Mutating a minibinder against an ECF-type sigma factor sensor

The target is a sensor of an ECF-type sigma factor from Lewinellaceae, possibly just one domain of it.

Target sequence: MKKWMIMLVCLFGATLAQAQFFDDPEPAESQGPIMERVRAQRIAFITDQMKLTPSESERFWPVMREFENKEAAVRKKYRLTRRIDDLTDAEAEEALNNRLKMEEELLTLKREYAGKLLDVLPGRKLILYHKADLEFKRMILERAGQLRRNNRNGFKNN

Starting binder: MDLIDLIMRVLRYAERKGISVDDRVFLILVVYAAVTLREDEGDDDEDDLDEIEDMVMDLIDALA

The two are predicted to dock like this:
Amino acid sequence: MKKWMIMLVCLFGATLAQAQFFDDPEPAESQGPIMERVRAQRIAFITDQMKLTPSESERFWPVMREFENKEAAVRKKYRLTRRIDDLTDAEAEEALNNRLKMEEELLTLKREYAGKLLDVLPGRKLILYHKADLEFKRMILERAGQLRRNNRNGFKNN
Amino acid sequence: MDLIDLIMRVLRYAERKGISVDDRVFLILVVYAAVTLREDEGDDDEDDLDEIEDMVMDLIDALA
């Protein structure tokens, strides 16, 4: 397998939710200060983990945001709107075929944006993105889990 | 329910419970992490947001 194909899989775990959190301004406007801080915390963490200079960060994030928006649009196009339990066998076969079509479109999109991102960052920094993003999410969920465990163990005064 | 509805429900409930702004930011980050990791695993069923909402509301009550 070519190394750039492995980089595509490792780099592009972005989802529909990432675009809605970070690039969709409409739902965030009534909660603008909070959503701005959410965005800033993710950007700061990932920028630091990727060891981006300020100049690199300014070039990287607009391209990554564009990719995340387009990825979300592809996933929305193929989203199953019915419960899996309600599908006939014929409908389930169609849903499987549509998932394959989605993956083909996502791979094409990932190839395009890997090229654009390599124009603004060296590959050795770009490959760090996926690990940095996963580490950010892992840290957040670990803290949430600790707070819930402490509450169940009675460490909170209640 | 979609993701935007979940975010707004979380923020409204946290505000009603007197949760600090810093902790509201943390709660939205929890929603982000939980949703995106489940989507990466292929879990994009509508019921996933209900499970995440339940977890986050429990966390708000723990922080209150």
């Amino acid at each position: 397998m070519k190394k750039w194909m492995i980089m595509l899989v490792c780099l592009f775990g972005a989802t529909l939710a990432q675009a809605q959190f970070f690039d969709d301004p409409e739902p965030a406007e009534s909660q603008g200060p909070i959503m701005e801080r959410v965005r800033a915390q993710r950007i700061a963490f990932i920028t630091d983990q990727m060891k981006l200079t300020p100049s690199e960060s300014e070039r990287f994030w607009p391209v990554m945001r564009e990719f995340e928006n387009k990825e979300a649009a592809v996933r929305k196009k193929y989203r199953l709107t019915r419960r899996i339990d309600d599908l006939t066998d014929a409908e389930a076969e169609e849903a499987l075929n549509n998932r394959l079509k989605m993956e083909e479109e996502l791979l094409t999109l990932k190839r395009e944006y890997a090229g654009k991102l390599l124009d603004v960052l060296p590959g050795r920094k770009l490959i760090l993105y996926h690990k940095a993003d996963l580490e950010f999410k892992r840290m957040i969920l670990e803290r949430a889990g600790q707070l819930r465990r402490n509450n169940r163990n009675g460490f909170k005064n209640n | 329910m979609d993701l935007i509805d979940l975010i707004m429900r979380v923020l409204r409930y946290a505000e009603r419970k007197g949760i600090s702004v810093d902790d509201r930011v943390f709660l939205i980050l929890v929603v982000y992490a939980a949703v995106t990791l489940r989507e990466d695993e292929g879990d994009d069923d509508e019921d996933d947001l209900d499970e995440i909402e339940d977890m986050v509301m429990d966390l708000i009550d723990a922080l209150a």

All structures and effects on binding here are computed predictions, not measurements.

1. In helix 2 of the binder, Asp22 pairs with the target's Arg37, Thr36 hydrogen-bonds to its Lys137, and Glu39 to its backbone at Leu16 and Ala17; in helix 3, Asp58 pairs with target Arg148. If we make D22W+T36Y+E39T+D58N, do we lose predicted affinity? Yes, a great deal, and no reliable complex emerges. Removing acids that face a basic surface while adding bulky rings probably costs too much. The starting design remains the parent, our best so far.

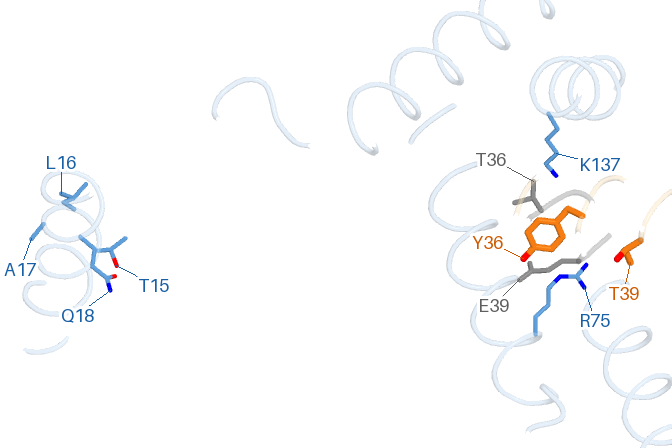
T36Y and E39T near target Leu16, Ala17 and Lys137, with old side chains gray, new ones orange and target residues blue. Here and below, any dashes link polar atoms that lie close in one sampled model; a bond that most other predictions lack is treated as absent in the text.

2. Binder Leu49, in helix 3, has no lasting contact. Is L49R predicted to bind better, worse or the same? Better, and it becomes the parent. The arginine lies against target Arg79 despite their like charges. Binder Glu46 gains a salt bridge and Met1 a backbone hydrogen bond to Arg79, while Asp45 reaches target Ile84. The benefit may therefore be indirect, coming through these other residues.

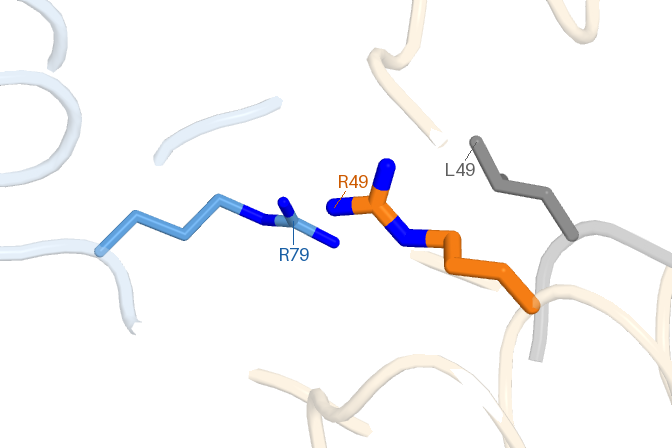
L49R beside target Arg79.

3. In this parent, Leu3 and Glu39 have no regular partners, Phe26 in helix 2 rests on the target's Arg143, Ala144 and Leu147, and loop residue Asp44 pairs with its Arg79. What does L3E+F26R+E39R+D44L do to the modelled interaction? It loosens it greatly. Binder Glu3 finds a salt bridge to target Arg79, but Leu44 cannot make one and Arg26 holds on to nothing. Trading a well-seated ring for a positive charge near target Arg143 is a likely contributor.

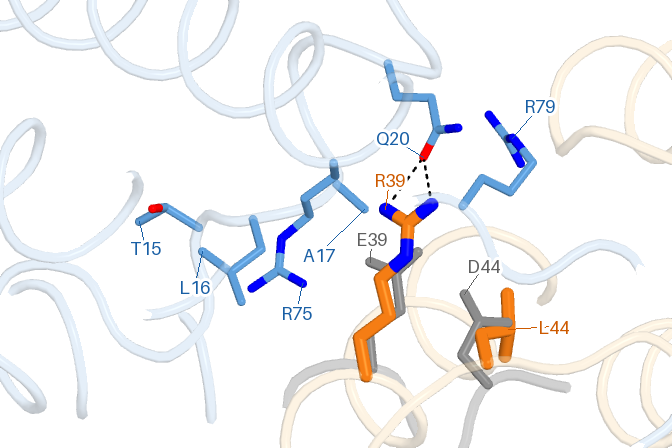
E39R and D44L with target Ala17, Arg75 and Arg79.

4. Binder Leu29, midway along helix 2, sits against the target's Val38, Gln41, Phe136 and Ile140, and Ala62 in helix 3 meets its Asn151; Glu39 and Asp44 are as before. What would you expect L29F+E39A+D44P+A62G to do to binding strength? The prediction is a large weakening. Phe29 keeps the same neighbours, but the binder shifts, and the contacts gained in round 2 and the Asp44 salt bridge disappear. The ring may be too large, though proline and glycine could also disturb the backbone.

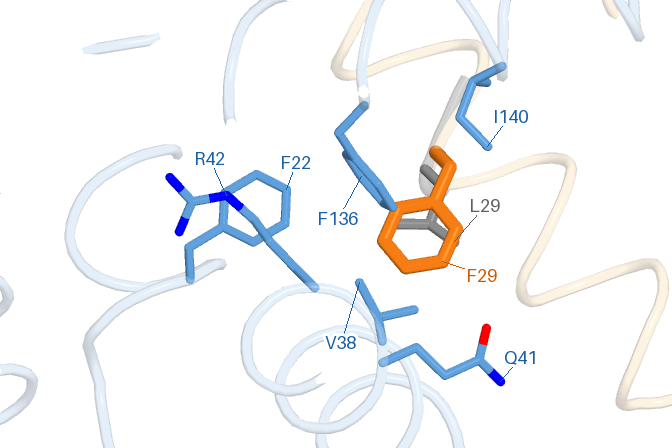
L29F among target Val38, Gln41, Phe136 and Ile140.

5. Binder Arg24 leans on target Ile34, Tyr32 and Thr36 hydrogen-bond to target Arg42 and Lys137 respectively, and Asp58 pairs with target Arg148 and Arg152. If we make R24Q+Y32Q+T36S+D58E, does predicted affinity fall? No, it rises, and this is the new parent. Gln32 gives up the tyrosine's bond and only brushes target Met35 and Val38, while the other replacements keep their partners. Binder Leu37 now reaches target Leu141. Smaller side chains may let helix 2 settle, and shedding a positive charge should suit this basic target, but no single mutation can be credited.

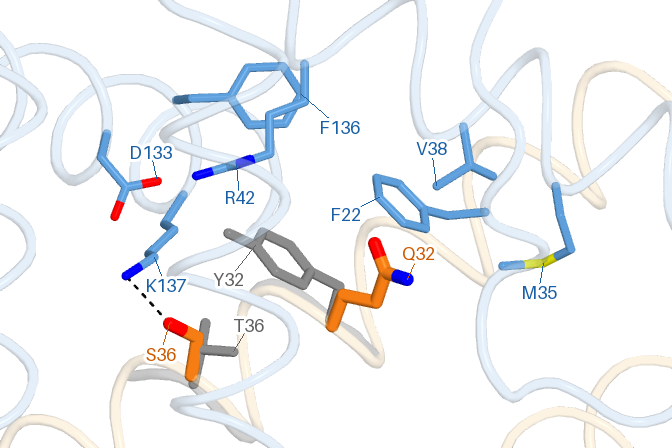
Y32Q and T36S near target Met35, Val38, Arg42 and Lys137.

6. Binder Ile28, in helix 2, covers target Met35 and Val38. Glu39 and Asp44 now make backbone hydrogen bonds with target Arg75 and Arg79 respectively, and Asp47 in helix 3 pairs with target Arg83. Is I28L+E39V+D44Q+D47L better, worse or the same in predicted binding? Worse. Leu28 trades target Met35 for Phe21, and all those polar links go. Stripping acids from beside the target's arginines is the probable cost.

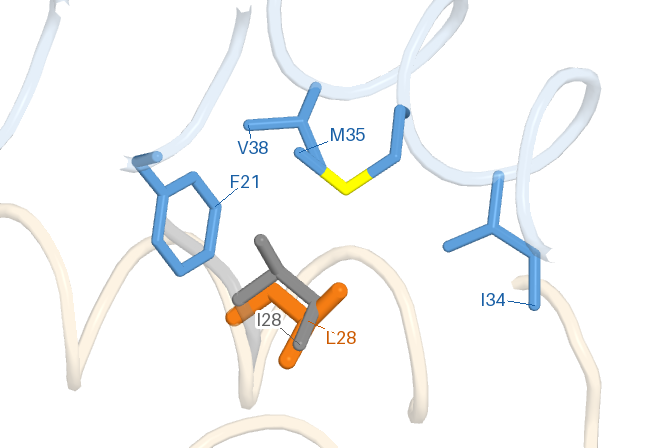
I28L with target Phe21, Met35 and Val38.

7. Binder Leu59, in helix 3, lies on target Ala144 and Leu147. What does L59E do to the predicted interaction? It loosens it. The glutamate merely grazes the target, and neighbouring Glu58 loses its salt bridges to target Arg148 and Arg152. Even on a basic target, this patch apparently needs a nonpolar side chain, which may also hold Glu58 in place.

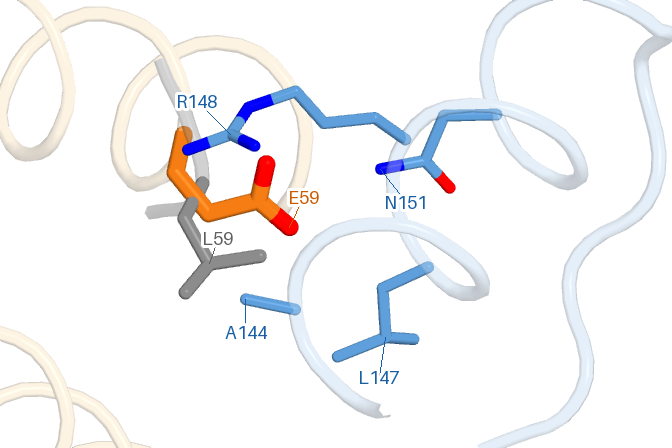
L59E near target Ala144, Leu147 and Arg148.

8. Binder Ile4, in helix 1, touches target Pro25, Leu29 fills its site around target Val38 and Ile140, Val31 has no steady partner, and Asp50 in helix 3 pairs with target Arg83. What would you expect of I4E+L29M+V31A+D50E? Probably no real change in predicted binding, so we keep the parent. Glu4 lets go of the target, but Met29 and Glu50 preserve the old contacts. Flexible methionine seems able to stand in for leucine.

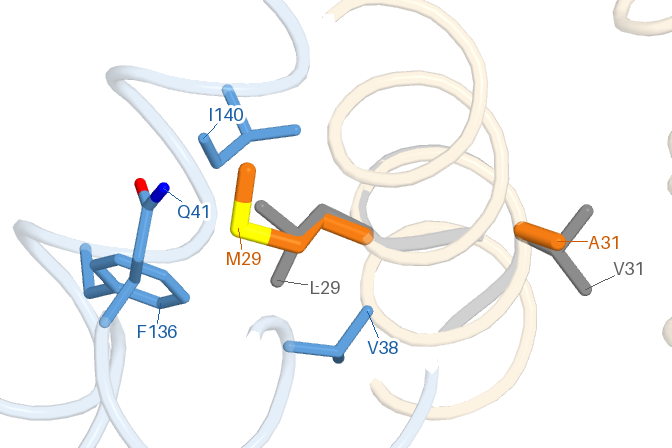
L29M and V31A with target Val38, Gln41, Phe136 and Ile140.

9. Besides Leu29, take the binder's loop residues Asp44 and Asp45, both with backbone hydrogen bonds to target Arg79, and Met55 in helix 3, which lies along target Arg148. If we make L29M+D44L+D45E+M55K, do we lose predicted affinity? Yes, heavily. Met29 keeps its contacts, but the loop's bonds vanish and Lys55 hardly reaches the arginine. Since round 8 tolerated L29M, suspicion falls on the loop changes and on a lysine facing a like charge.

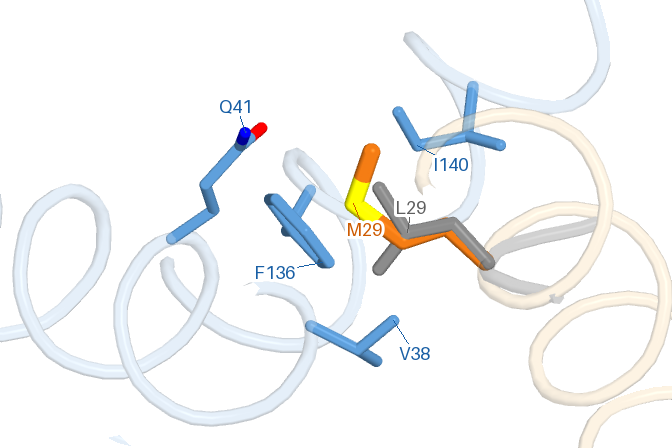
L29M amid target Val38, Gln41, Phe136 and Ile140.

10. Binder Asp45 touches target Ile84 as well as bonding to Arg79. Is D45N alone predicted to bind better, worse or the same? About the same. Asparagine only skims that target loop, and binder Met1 and Asp2 lose their links to target Arg79 and Lys76. Neither those links nor this particular charge appears essential.

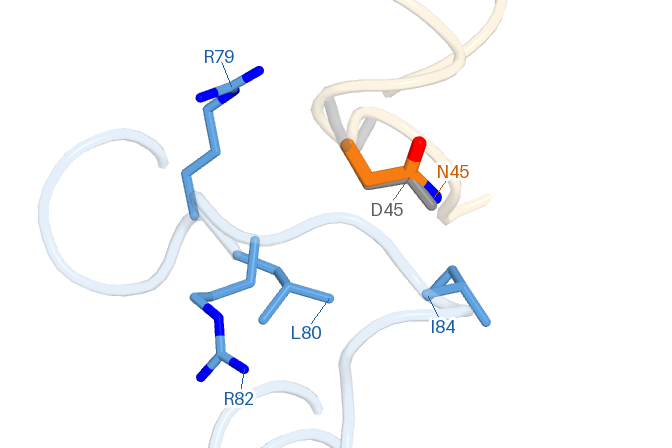
D45N beside target Arg79, Leu80, Arg82 and Ile84.

11. Binder Asp61, near the end of helix 3, has a backbone hydrogen bond with target Lys156. What does D61E do to the modelled interaction? Nothing notable; it holds. Glu61 has no persistent contact, suggesting that this bond to the target's tail contributes little.

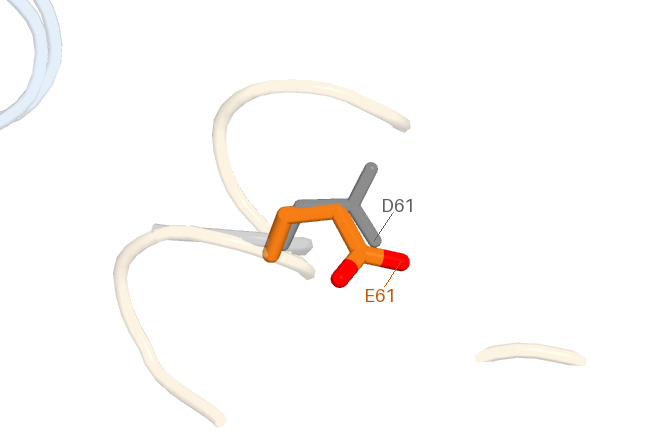
D61E, with no target residue close enough to be drawn.

12. Binder Phe26 rests on target Arg143, Ala144 and Leu147, Glu39 on target Arg75, and Asp45 on target Ile84, while Asp40 pairs with target Lys137. What would you expect F26W+E39F+D40R+D45E to do to binding? It is predicted to weaken it. Trp26 keeps the ring's contacts and adds a hydrogen bond to the backbone of target Ile140. However, Phe39 moves to target Gln20, Glu45 loses its grip and Arg40 finds no partner. The charge reversal opposite Lys137 may help outweigh anything tryptophan offers.

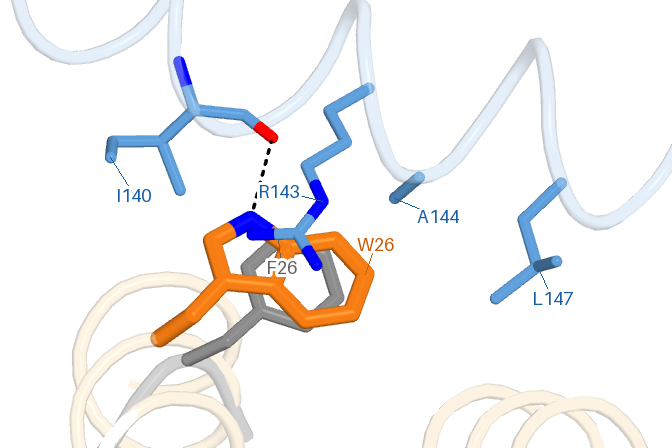
F26W against target Ile140, Arg143, Ala144 and Leu147.

13. Binder Met1 has a backbone hydrogen bond with target Arg79, Phe26 covers target Ala144 and its neighbours, Gln32 brushes target Met35 and Val38, and Ser36 bonds to target Lys137. If we make M1D+F26V+Q32M+S36W, does predicted affinity drop? Yes, sharply, with no dependable binding arrangement. Valine probably covers too little at 26, and, as in round 1, a large ring at 36 may not fit.

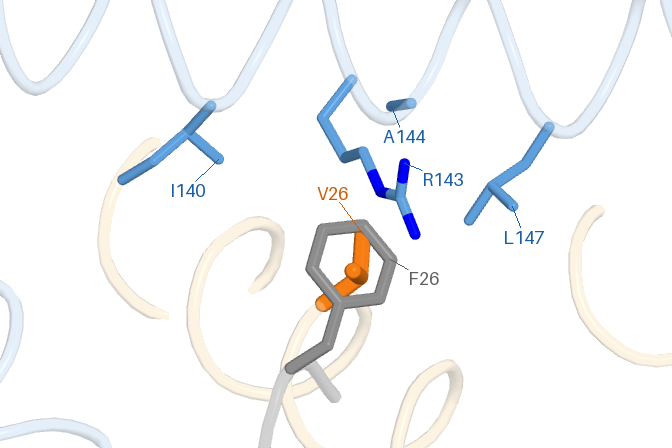
F26V with target Ile140, Arg143, Ala144 and Leu147.

14. Binder Val21, at the start of helix 2, only just reaches target Ile34 and Arg37. Is V21P better, worse or the same for predicted binding? Much the same. Proline makes the same light contacts, and its constrained backbone is generally easy to accommodate where a helix begins.

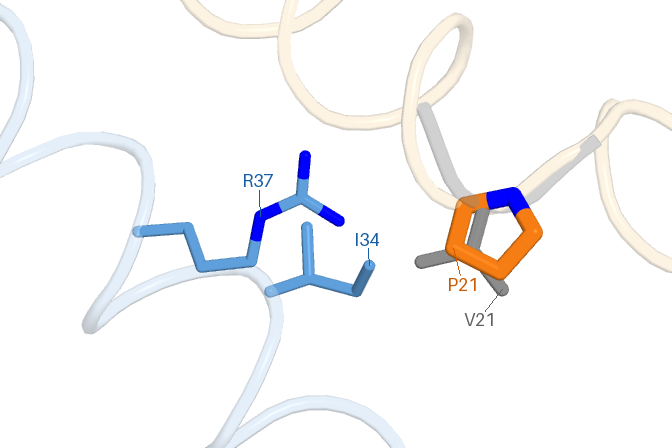
V21P near target Ile34 and Arg37.

15. Consider binder Val21 at that edge, Leu29 in its largely nonpolar site, Asp40 paired with target Lys137, and Asp45 bonded to target Arg79. What does V21T+L29R+D40L+D45H do to the predicted interaction? It loosens it drastically, leaving no trustworthy complex. Forcing a charge between target Val38, Phe136 and Ile140 is the likeliest problem, perhaps compounded by removing the acid at 40.

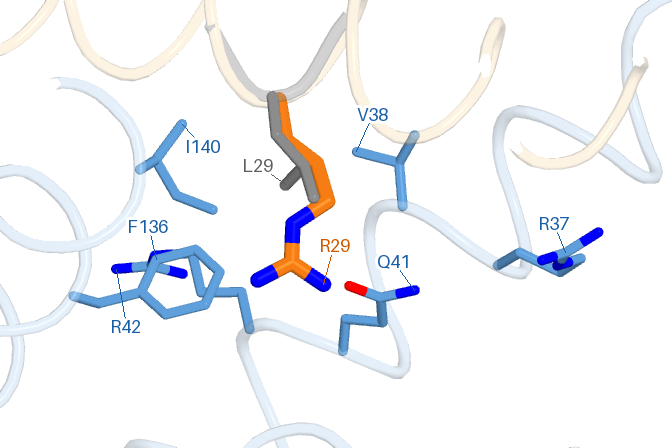
L29R, laid onto the parent's pose, among target Val38, Gln41, Phe136 and Ile140.

16. Binder Ile4 touches target Pro25, loop residue Ile19 has no regular contact, Asp45 meets target Arg79 and Ile84, and Asp50 pairs with target Arg83. What would you expect of I4E+I19V+D45N+D50E? Probably nothing much; predicted binding holds. Glu4 again loses contact, Asn45 rests on target Leu80 and Ile84, and Glu50 retains the salt bridge. As rounds 8 and 10 suggest, these positions seem forgiving.

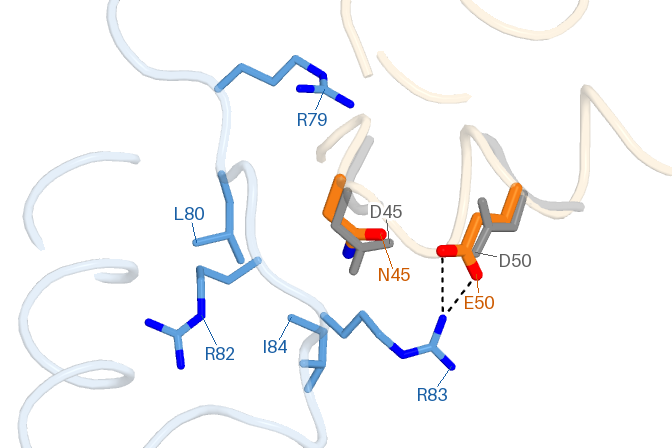
D45N and D50E near target Leu80, Arg83 and Ile84.

17. Binder Leu11, in helix 1, leans on target Gln31. If we make L11M, do we lose predicted affinity? No, it is kept. Methionine also reaches target Ile34, but this extra contact seems too minor to matter, and the parent stands.

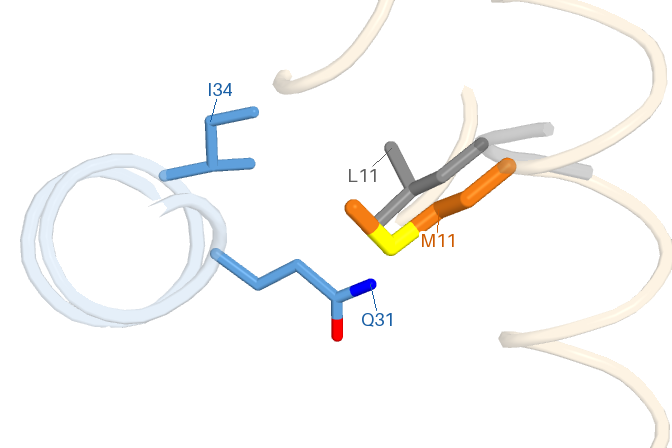
L11M with target Gln31 and Ile34.

18. Binder Leu29 and Val30 both lie against target Ile140, with Val30 also on Ala144. In helix 3, Glu46 pairs with target Arg79 and Leu63 grazes target Leu147. Is L29F+V30R+E46M+L63I predicted to be better, worse or the same? Far worse, and the binder cannot be placed with confidence. Crowding at 29, a buried charge at 30 and removal of the acid at 46 could each contribute.

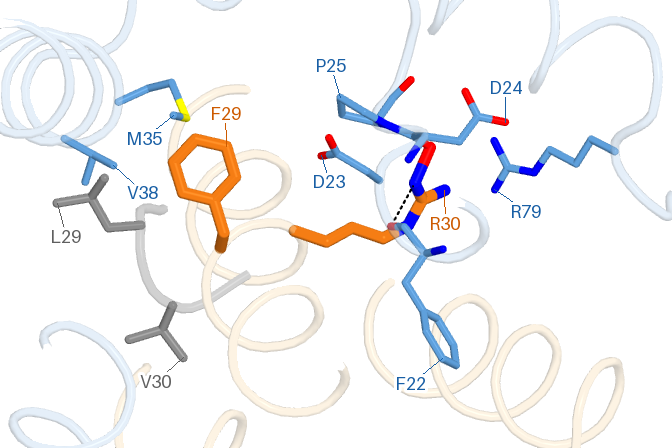
L29F and V30R, with target residues including Phe22, Met35 and Val38.

19. Binder Asp40, at the end of helix 2, forms a salt bridge with target Lys137. What does D40E do to the modelled interaction? Nothing notable. Glutamate keeps the bridge and adds a hydrogen bond to the backbone of target Ala14. The charge seems to matter more than the length, and the parent is unchanged.

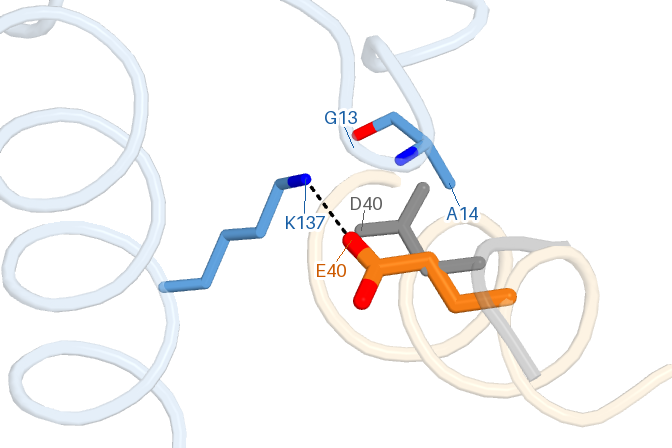
D40E with target Ala14 and Lys137.

The best design overall is the round 5 parent, L49R+R24Q+Y32Q+T36S+D58E. It is predicted to bind better than the starting design, with a confidently modelled interface.

Final binder: MDLIDLIMRVLRYAERKGISVDDQVFLILVVQAAVSLREDEGDDDEDDRDEIEDMVMELIDALA

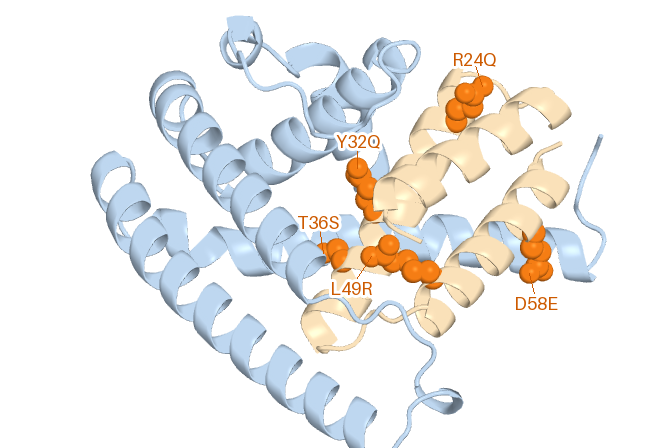
The final complex, with the target pale blue, the binder pale orange and side chains that differ from the start as orange spheres.

What does this target want? The predictions favor a nonpolar face on binder helix 2, made of Val25, Phe26, Ile28, Leu29, Val30, Ala33 and Leu37, against the target's Ile34, Met35, Val38, Phe136, Ile140, Leu141 and Ala144. Binder position 29 takes leucine or methionine, 26 is best left as phenylalanine, and 36 suits a small hydroxyl side chain. In helix 3, Leu59 should stay nonpolar, the clearest lesson on side-chain type from a single mutation.

Around this core, the predictions favor binder acids facing the target's positive charges: 22 by Arg37, 39 by Arg75, 40 by Lys137, 44 and 46 by Arg79, 47 and 50 by Arg83, and 58 by Arg148 and Arg152. Binder Arg49 is a helpful exception, while positions 4, 11, 21, 45 and 61 tolerate some change. Judging mostly from combined mutations, avoid charges at 26, 29, 30 and 59, large rings at 29 and 36, positive side chains at 40 and 55, and removing several acids at once.